Antibody side chains against a CheY-subfamily response regulator

The binder covered a surface of helices and loops on its target, a CheY-subfamily two-component response regulator from Cyanophyceae. There, a largely hydrophobic loop lay among charged and polar side chains.

Target sequence: MSHKQILIVDDDDTVRATVEFSLEVTTNWKILTACSGKEGLSLAQSKSPDLIILDVMMPVLDGIEVLQQLRTNISTQKIPVIFLTAKTLTQEQQKLKNLGVQGIISKPFDAINLEKQICLLLDW

Starting antibody Fv: VH: QVQLVQSGAEVKKPGASVKVSCKAFGYNFELFSIHWVRQAPGQGLEWVGWINIIFGEANYAQKFQGRVTMTRDTSISTAYMELSRLRSDDTAVYYCARYSYGAIGFAIWGQGTMVTVSS VL: DIQMTQSPSSVSASVGDRVTIACRASESISSSLNWYQQRPGKAPQLLIYAADDLASGVPSRFSGSGSGTDFTLTINSLQPEDFATYYCQQDKSAPLTFGGGTKLEIK

The predicted pose of the binder on its target:
């Protein structure tokens, strides 16, 4: 069984708790949480997670800026990123896909099937 | 070279509105949010709010909620801040700023726009 | 909102002196603390980010320290161009907030 480490970066306490709970009940993965873009960048560098689930709309540093910072640092530039977003319009999601992420998960998300969605997007 | 270039000084009467522009050069405008910071004469720095450029969504300090609107035009790489119902204590230099790669702080600032509100 | 308190509000010093400026947050901001220098009539310039990391092009006589709630900017061997106003700023959470500033004047 794979020992994955997942970092969730989202300023919403409820979203972080829901992702953490969903993956804890369906996987043996280790879940790291960050409540801000800066905290997320720090944990990505120090813990080298196998995946970052990244909220798009956050105060201070939004997810787009966090992605840019991740890609400029050799230690984090190859970590796969999946955006977590409330954006539902096709053209909005295409703008996010063009930034070079491994996938997009819409909010609200299916907590029961979150692990399956992640594995499909990452070919795990 | 990355830079932010702001519109020129404005003189307004109380009750009017002002719209300050901030044109971006040398980077992909959609990849970084624009923040607005003001400084009254002889005073410190005060954060007004910020706008996400890709989606045009903004968030404002509570003090300005209801009087400030932040927008952008991606076709000309320009962000805007409009402040309405001006009063004399809105007299300040208004700056736009963004974060830079690697240095996670406001490393890139516009030159500032002086807005004077007087009767 | 996180309040940032700077001290002193002003300091007089001579070229060659060592100066220390303090900044305190009303709650823990971990290391999410930036320092700016502002010369009269100019936009602020980033000196220090993440409490202790020098921004590009900033001379090594500037250093930052601290975490949590208490932070310090130190300027070793003051130069004539260092006479300016200095601001701390937290960026842990919105609204972003600045200290009141410290004006460094020539003695």
């Amino acid at each position: 069984m794979s020992h994955k480490q997942i970092l969730i970066v989202d300023d919403d306490d409820t979203v972080r708790a829901t992702v953490e709970f969903s993956l804890e009940v369906t996987t043996n993965w280790k879940i790291l949480t960050a409540c801000s873009g800066k905290e997320g960048l720090s944990l990505a560098q120090s813990k080298s997670p196998d995946l970052i689930i990244l909220d798009v709309m956050m105060p201070v540093l939004d997810g787009i800026e966090v992605l840019q910072q991740l890609r400029t640092n050799i230690s984090t530039q190859k970590i796969p990123v999946i955006f977590l977003t409330a954006k539902t319009l096709t053209q909005e999601q295409q703008k996010l896909k063009n930034l070079g992420v491994q996938g997009i998960i819409s909010k609200p998300f299916d907590a029961i099937n979150l692990e399956k969605q992640i594995c499909l997007l990452l070919d795990w | 070279q990355v830079q932010l270039v702001q519109s020129g000084a404005e003189v307004k009467k109380p009750g009017a509105s002002v719209k300050v522009s901030c044109k971006a050069f040398g980077y992909n405008f959609e990849l970084f949010s624009i923040h607005w910071v003001r400084q009254a004469p002889g005073q410190g720095l005060e954060w007004v709010g910020w706008i996400n450029i890709i989606f045009g969504e903004a968030n404002y300090a509570q003090k300005f909620q209801g009087r400030v609107t932040m927008t952008r035009d991606t076709s000309i790489s320009t962000a805007y801040m409009e402040l309405s119902r001006l009063r004399s204590d809105d007299t300040a230099v208004y700056y736009c700023a963004r974060y830079s790669y690697g240095a996670i702080g406001f490393a890139i600032w516009g030159q500032g726009t002086m807005v004077t509100v007087s009767s | 909102d996180i309040q940032m308190t700077q001290s002193p509000s002003s300091v007089s010093a001579s070229v060659g002196d060592r100066v220390t400026i303090a900044c305190r947050a009303s709650e823990s901001i971990s290391s999410s603390l930036n320092w700016y220098q502002q010369r009269p009539g100019k936009a602020p310039q980033l000196l220090i980010y993440a409490a202790d990391d020098l921004a590009s092009g900033v001379p090594s006589r500037f250093s930052g320290s601290g975490s949590g709630t208490d932070f310090t900017l130190t300027i070793n061997s003051l130069q004539p161009e260092d006479f300016a106003t200095y601001y701390c700023q937290q960026d842990k959470s919105a609204p972003l907030t600045f200290g009141g500033g410290t004006k460094l004047e020539i003695k």

All structures and binding changes below were computed predictions, not measurements. HC and LC mark the binder's heavy and light chains, each numbered sequentially, and unmarked residues belong to the target. Each mutant was made from, and compared with, the best design so far, called the parent.

1. Carrying HC I54L/F55L, the binder was predicted to bind far worse than the parent. HC L54 still lay against I64 and K95, and HC L55 against K87, E92 and L96. Farther away, HC Y99 shifted from L61 to V60, and HC S100 lost its backbone hydrogen bond with Q69. The new side-chain shapes may have altered how the antibody sat.

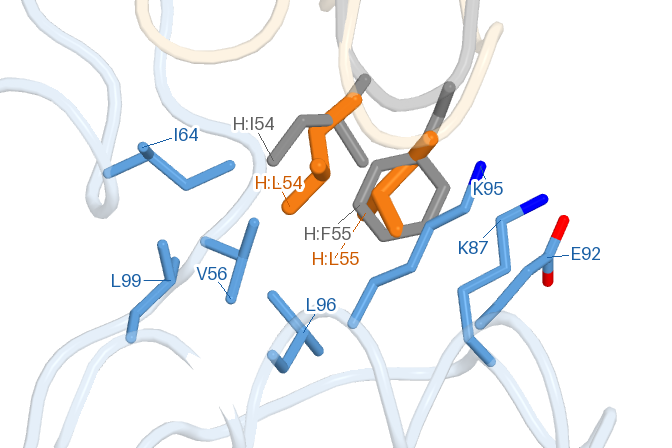
HC I54L/F55L near I64, K87, E92, K95 and L96, with old side chains gray, new ones orange and target residues blue. The close-ups each come from a single predicted structure, whose polar contacts are dashed; only those that persist from model to model count as bonds in the text.

2. HC F55D/Y101Q greatly weakened predicted binding to the target. In the parent, HC F55 had rested against K87, E92 and L96, and HC Y101 against Q68 and T72. The mutant could not be placed reliably. An aspartate beside acidic E92 and nonpolar L96 was a plausible liability, though its effect was not isolated.

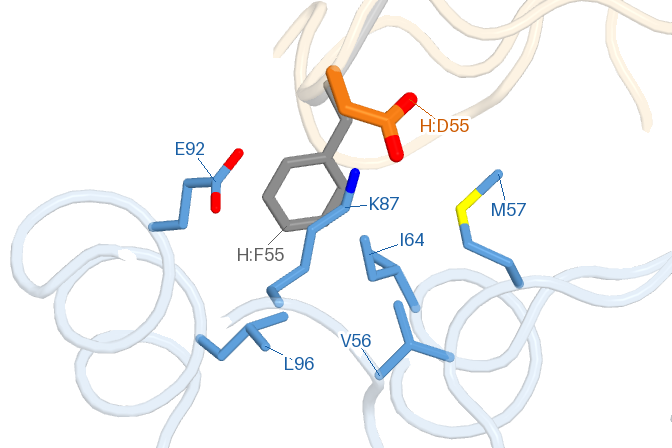
HC F55D, laid onto the parent's pose, near K87, E92 and L96.

3. Scoring HC G102D/LC L96F suggested much poorer binding to the target. HC G102 had made a backbone hydrogen bond with Q69, and LC L96 had leaned on V60. The larger phenylalanine may have crowded the target loop, but without a dependable structure the cause stayed uncertain.

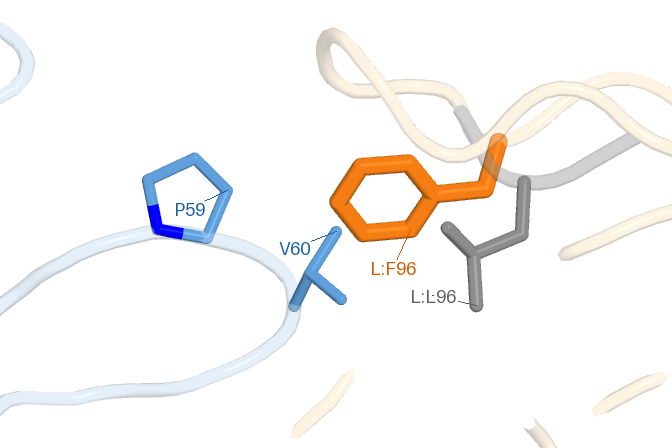
LC L96F beside P59 and V60.

4. With HC L31I/F55Y, the binder was expected to bind far worse than the parent, and no trustworthy arrangement emerged. The replacements moved a branch point in the side chain that had met Q68 and added a hydroxyl to the ring beside K87, E92 and L96. Although both were conservative, either could have spoiled a close fit.

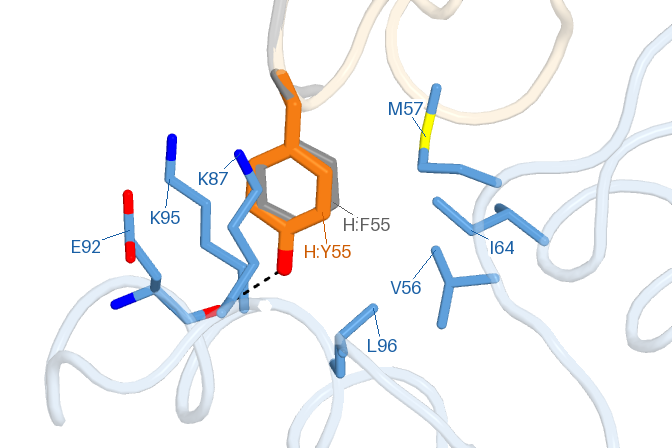
HC F55Y among V56, I64, K87, E92 and L96.

5. HC F32L/Y101F left predicted binding essentially unchanged. HC L32 settled against E65, which the phenylalanine had only grazed, while HC I104 lost contact with L61. HC F101 met Q68 and T72 as the tyrosine had, suggesting that the hydroxyl contributed little. The starting design remained the parent.

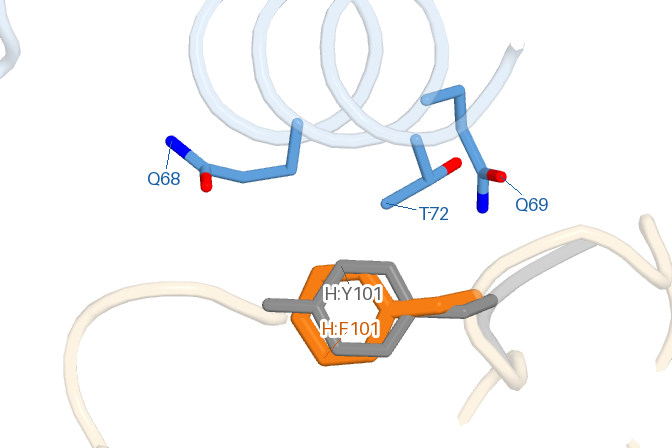
HC Y101F beside Q68, Q69 and T72.

6. Modelling HC S33F/E57W suggested much poorer binding and gave no reliable complex. HC S33 had hydrogen-bonded to D62, while HC E57 had lain against M57 and formed a salt bridge with K87. Bulky aromatic groups probably could not reproduce those polar pairings, and may also have lacked room.

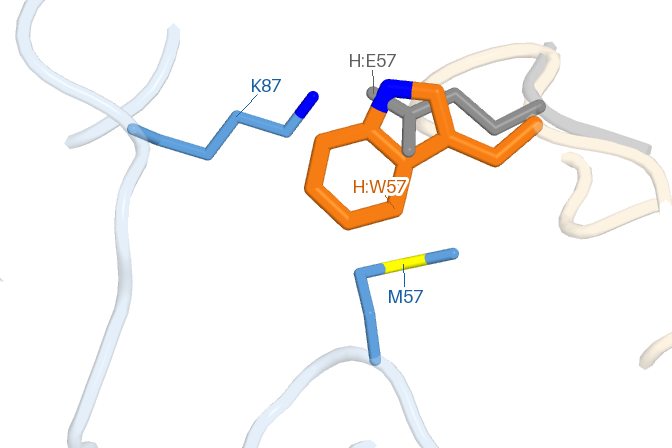
HC E57W, laid onto the parent's pose, beside M57 and K87.

7. Carrying HC I54L/Y101S, the binder was predicted to bind better and became the parent. HC L54 kept I64 and K95 as partners, and its neighbour HC F55 now reached I64 too. HC S101 gave up the tyrosine's packing on Q68 and T72, only brushing Q69 and T72. Closer hydrophobic packing around I64 may have outweighed that loss and the new like-charge approaches of HC E57 to E92 and HC R72 to K95.

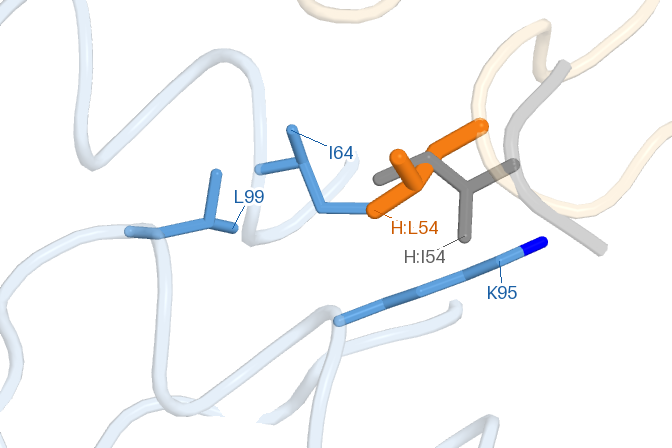
HC I54L beside I64, K95 and L99.

8. HC A103V/LC A94L strengthened predicted binding, and both replacements were carried forward. LC L94 covered P59 and V60, which alanine had scarcely reached, and HC V103 made light contact with Q69. HC I104 regained L61, although backbone hydrogen bonds with K38 and E65 were lost. Longer nonpolar side chains plausibly filled spare space, but neither replacement was tested alone.

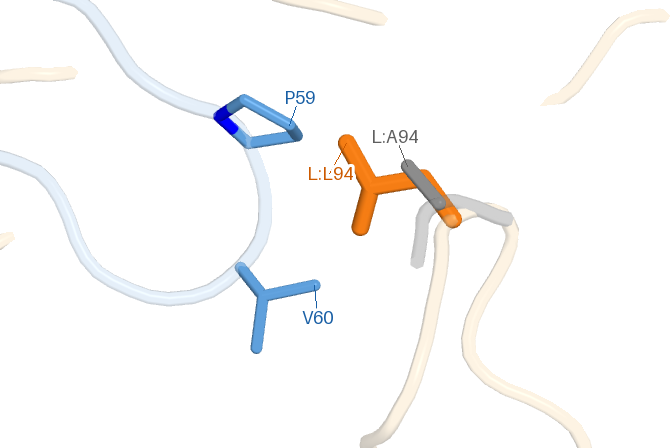
LC A94L beside P59 and V60.

9. Scoring HC Y99F/G102D suggested better binding, making this mutant the parent. HC F99 stayed on L61, a nonpolar partner with no use for a hydroxyl. HC D102 rested on T72, whereas the glycine had made a backbone hydrogen bond with Q69. HC F32 and HC S33 engaged E65, and HC W50 reached V60, so the benefit may have been spread across the interface.

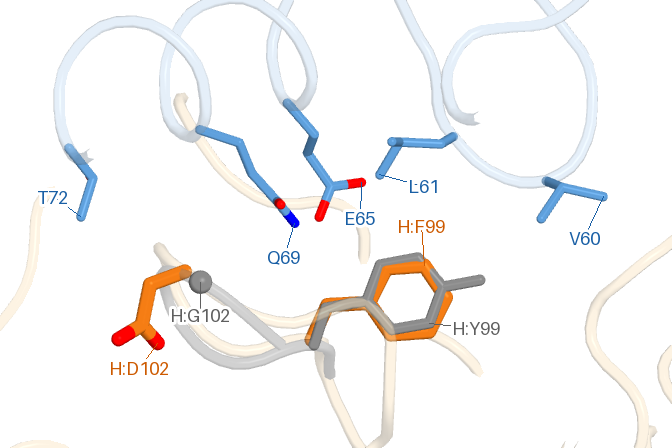
HC Y99F/G102D near V60, L61, E65, Q69 and T72.

10. With HC F32K/I104H, the binder was expected to bind worse than the parent. HC K32 kept E65 but lost Q68, and formed no salt bridge despite its charge. HC H104 kept K38 but lost L61, while HC W50 came away from P59 and V60. The more polar side chains seemed to be poorer packing partners here.

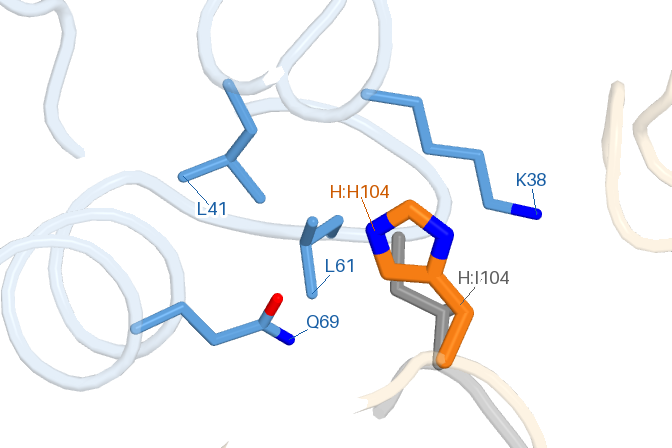
HC I104H near K38, L41, L61 and Q69.

11. HC E30D/LC A55H left computed binding about the same and was not kept. Shortening HC E30 removed a faint touch on I64, and LC position 55 had no lasting target contact with either side chain. Both probably lay too far out to matter much, although HC V103 lost a backbone hydrogen bond with Q69.

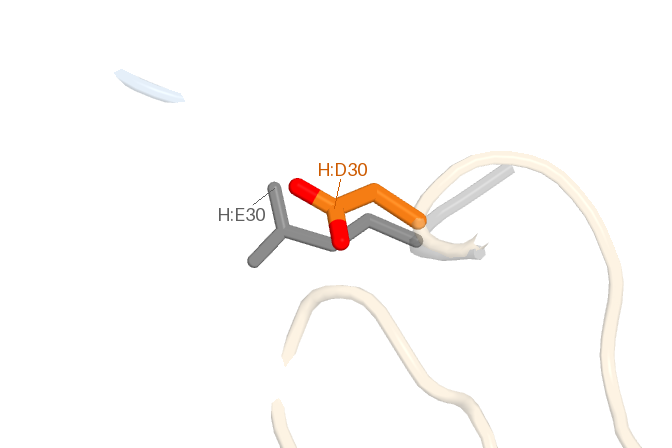
HC E30D, with no target residue close enough to draw.

12. Modelling HC F55L/E57K suggested roughly unchanged binding, so the parent stayed. HC L55 kept V56 and E92 and added M57, but lost I64, K87 and L96. HC K57 stayed on M57 without the salt bridge to K87. Meanwhile, HC L54 reached L96 and HC E30 formed a salt bridge with K95. These gains may have compensated, in contrast to mutant 1, which carried HC F55L in a different setting.

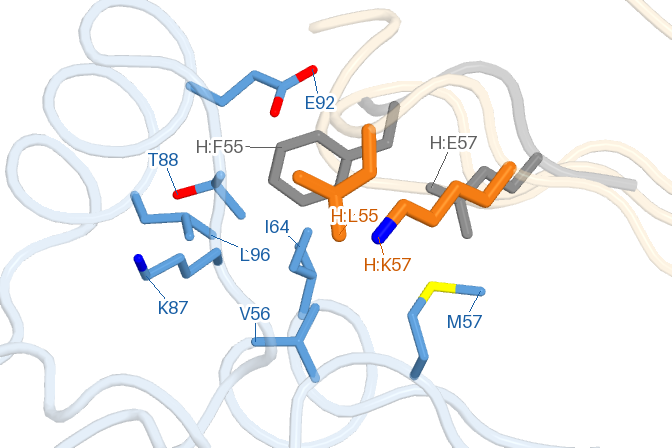
HC F55L/E57K near V56, M57, I64, K87, E92 and L96.

13. Carrying HC F55H/LC S32W, the binder was predicted to bind far worse than the parent, and its position on the target was unresolved. HC F55 had nestled among V56, I64, K87, E92 and L96, and LC S32 had hydrogen-bonded to K38. A polar ring in that partly hydrophobic site, a bulky indole beside K38, or both could have been responsible.

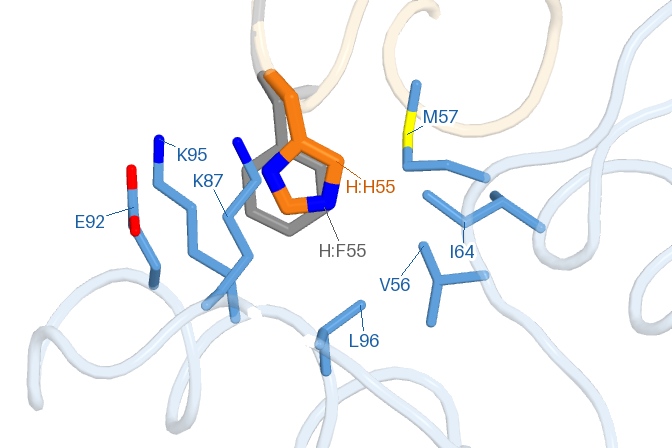
HC F55H among V56, I64, K87, E92 and L96.

14. LC S30G/K92E made no real difference to predicted binding and was set aside. LC position 30 had no stable target contact before or after, and LC position 92 only skimmed V60. Reversing the charge probably mattered little because neither residue paired with a target charge.

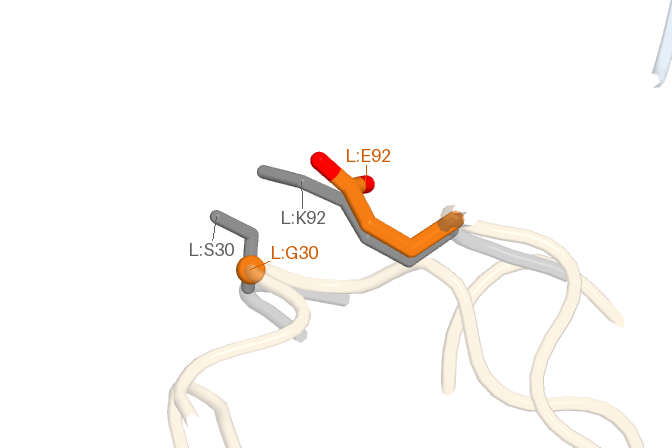
LC S30G/K92E, with no target residue near enough to show.

15. Scoring HC F29I/E30D suggested binding much like that of the parent, which was retained. HC position 29 stayed clear of lasting contact, and either acid at HC position 30 just grazed I64. Contacts with E65 and a backbone hydrogen bond with K95 disappeared elsewhere, so the contacts did not fully explain the even result.

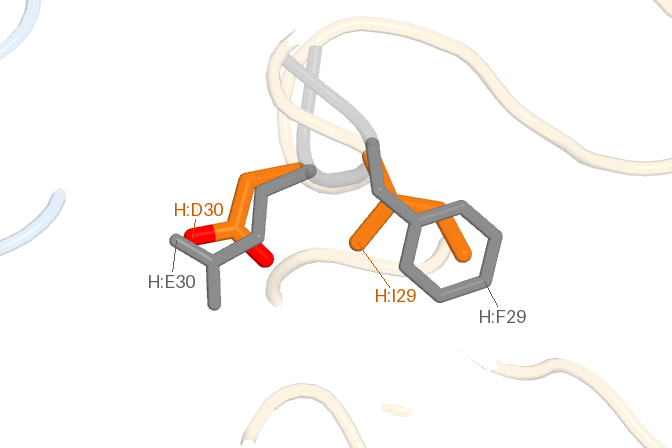
HC F29I/E30D, with no target residue close enough to draw.

16. With HC F32Y/S101W, the binder was expected to bind worse than the parent. HC Y32 kept Q68 but lost E65. HC W101 gave up the serine's backbone hydrogen bond with T72 for glancing contact with Q69 and T72, and HC V103 lost its backbone bond with Q69. The added bulk may have displaced these binder loops without supplying useful packing.

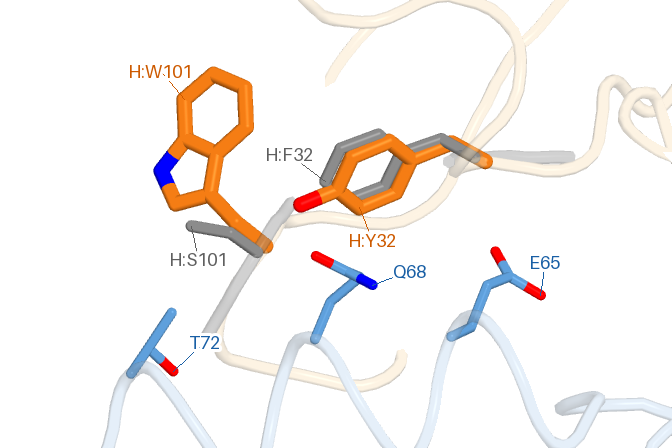
HC F32Y/S101W near E65, Q68 and T72.

The best design overall was mutant 9, which was predicted to bind far better than the start and had a confidently modelled interface. It carried HC I54L/Y99F/Y101S/G102D/A103V and LC A94L.

Final sequence: VH: QVQLVQSGAEVKKPGASVKVSCKAFGYNFELFSIHWVRQAPGQGLEWVGWINILFGEANYAQKFQGRVTMTRDTSISTAYMELSRLRSDDTAVYYCARFSSDVIGFAIWGQGTMVTVSS VL: DIQMTQSPSSVSASVGDRVTIACRASESISSSLNWYQQRPGKAPQLLIYAADDLASGVPSRFSGSGSGTDFTLTINSLQPEDFATYYCQQDKSLPLTFGGGTKLEIK

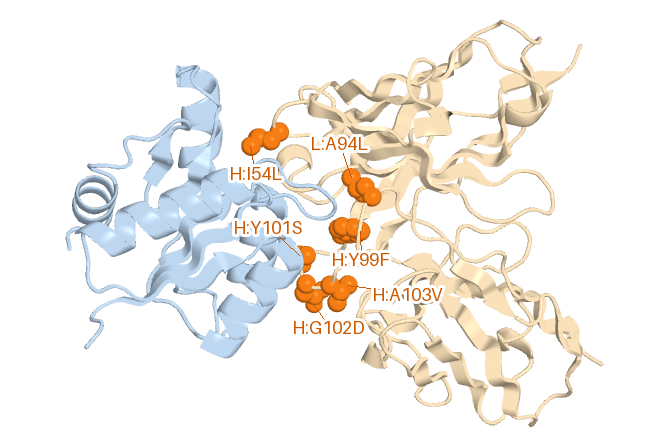
The whole final complex, with the target pale blue, the binder pale orange and side chains that differ from the start as orange spheres.

The predictions favored nonpolar cover for the target's P59, V60 and L61, supplied by HC W50, HC F99, HC I104 and LC L94. A second hydrophobic cluster placed HC L54 and HC F55 around I64. Phenylalanine was the safest choice at HC position 55: every mutant with aspartate, histidine or tyrosine there fared far worse, and leucine was tolerated in only one of two settings.

Around this packing, the favored design kept small hydrogen-bonding residues, HC S33 and HC N52 at D62 and LC S32 at K38, while HC F32 lay across E65 and Q68. Acids faced lysines, LC D91 at K38 and HC E57 at K87, though the latter bridge appeared replaceable. Beside Q69 and T72, the predictions preferred the modestly sized HC S101, HC D102 and HC V103.

Because replacements came in pairs, these preferences remained inferences. On balance, the predictions favored keeping polar groups out of the hydrophobic clusters and avoiding large aromatic rings where a serine already made a hydrogen bond.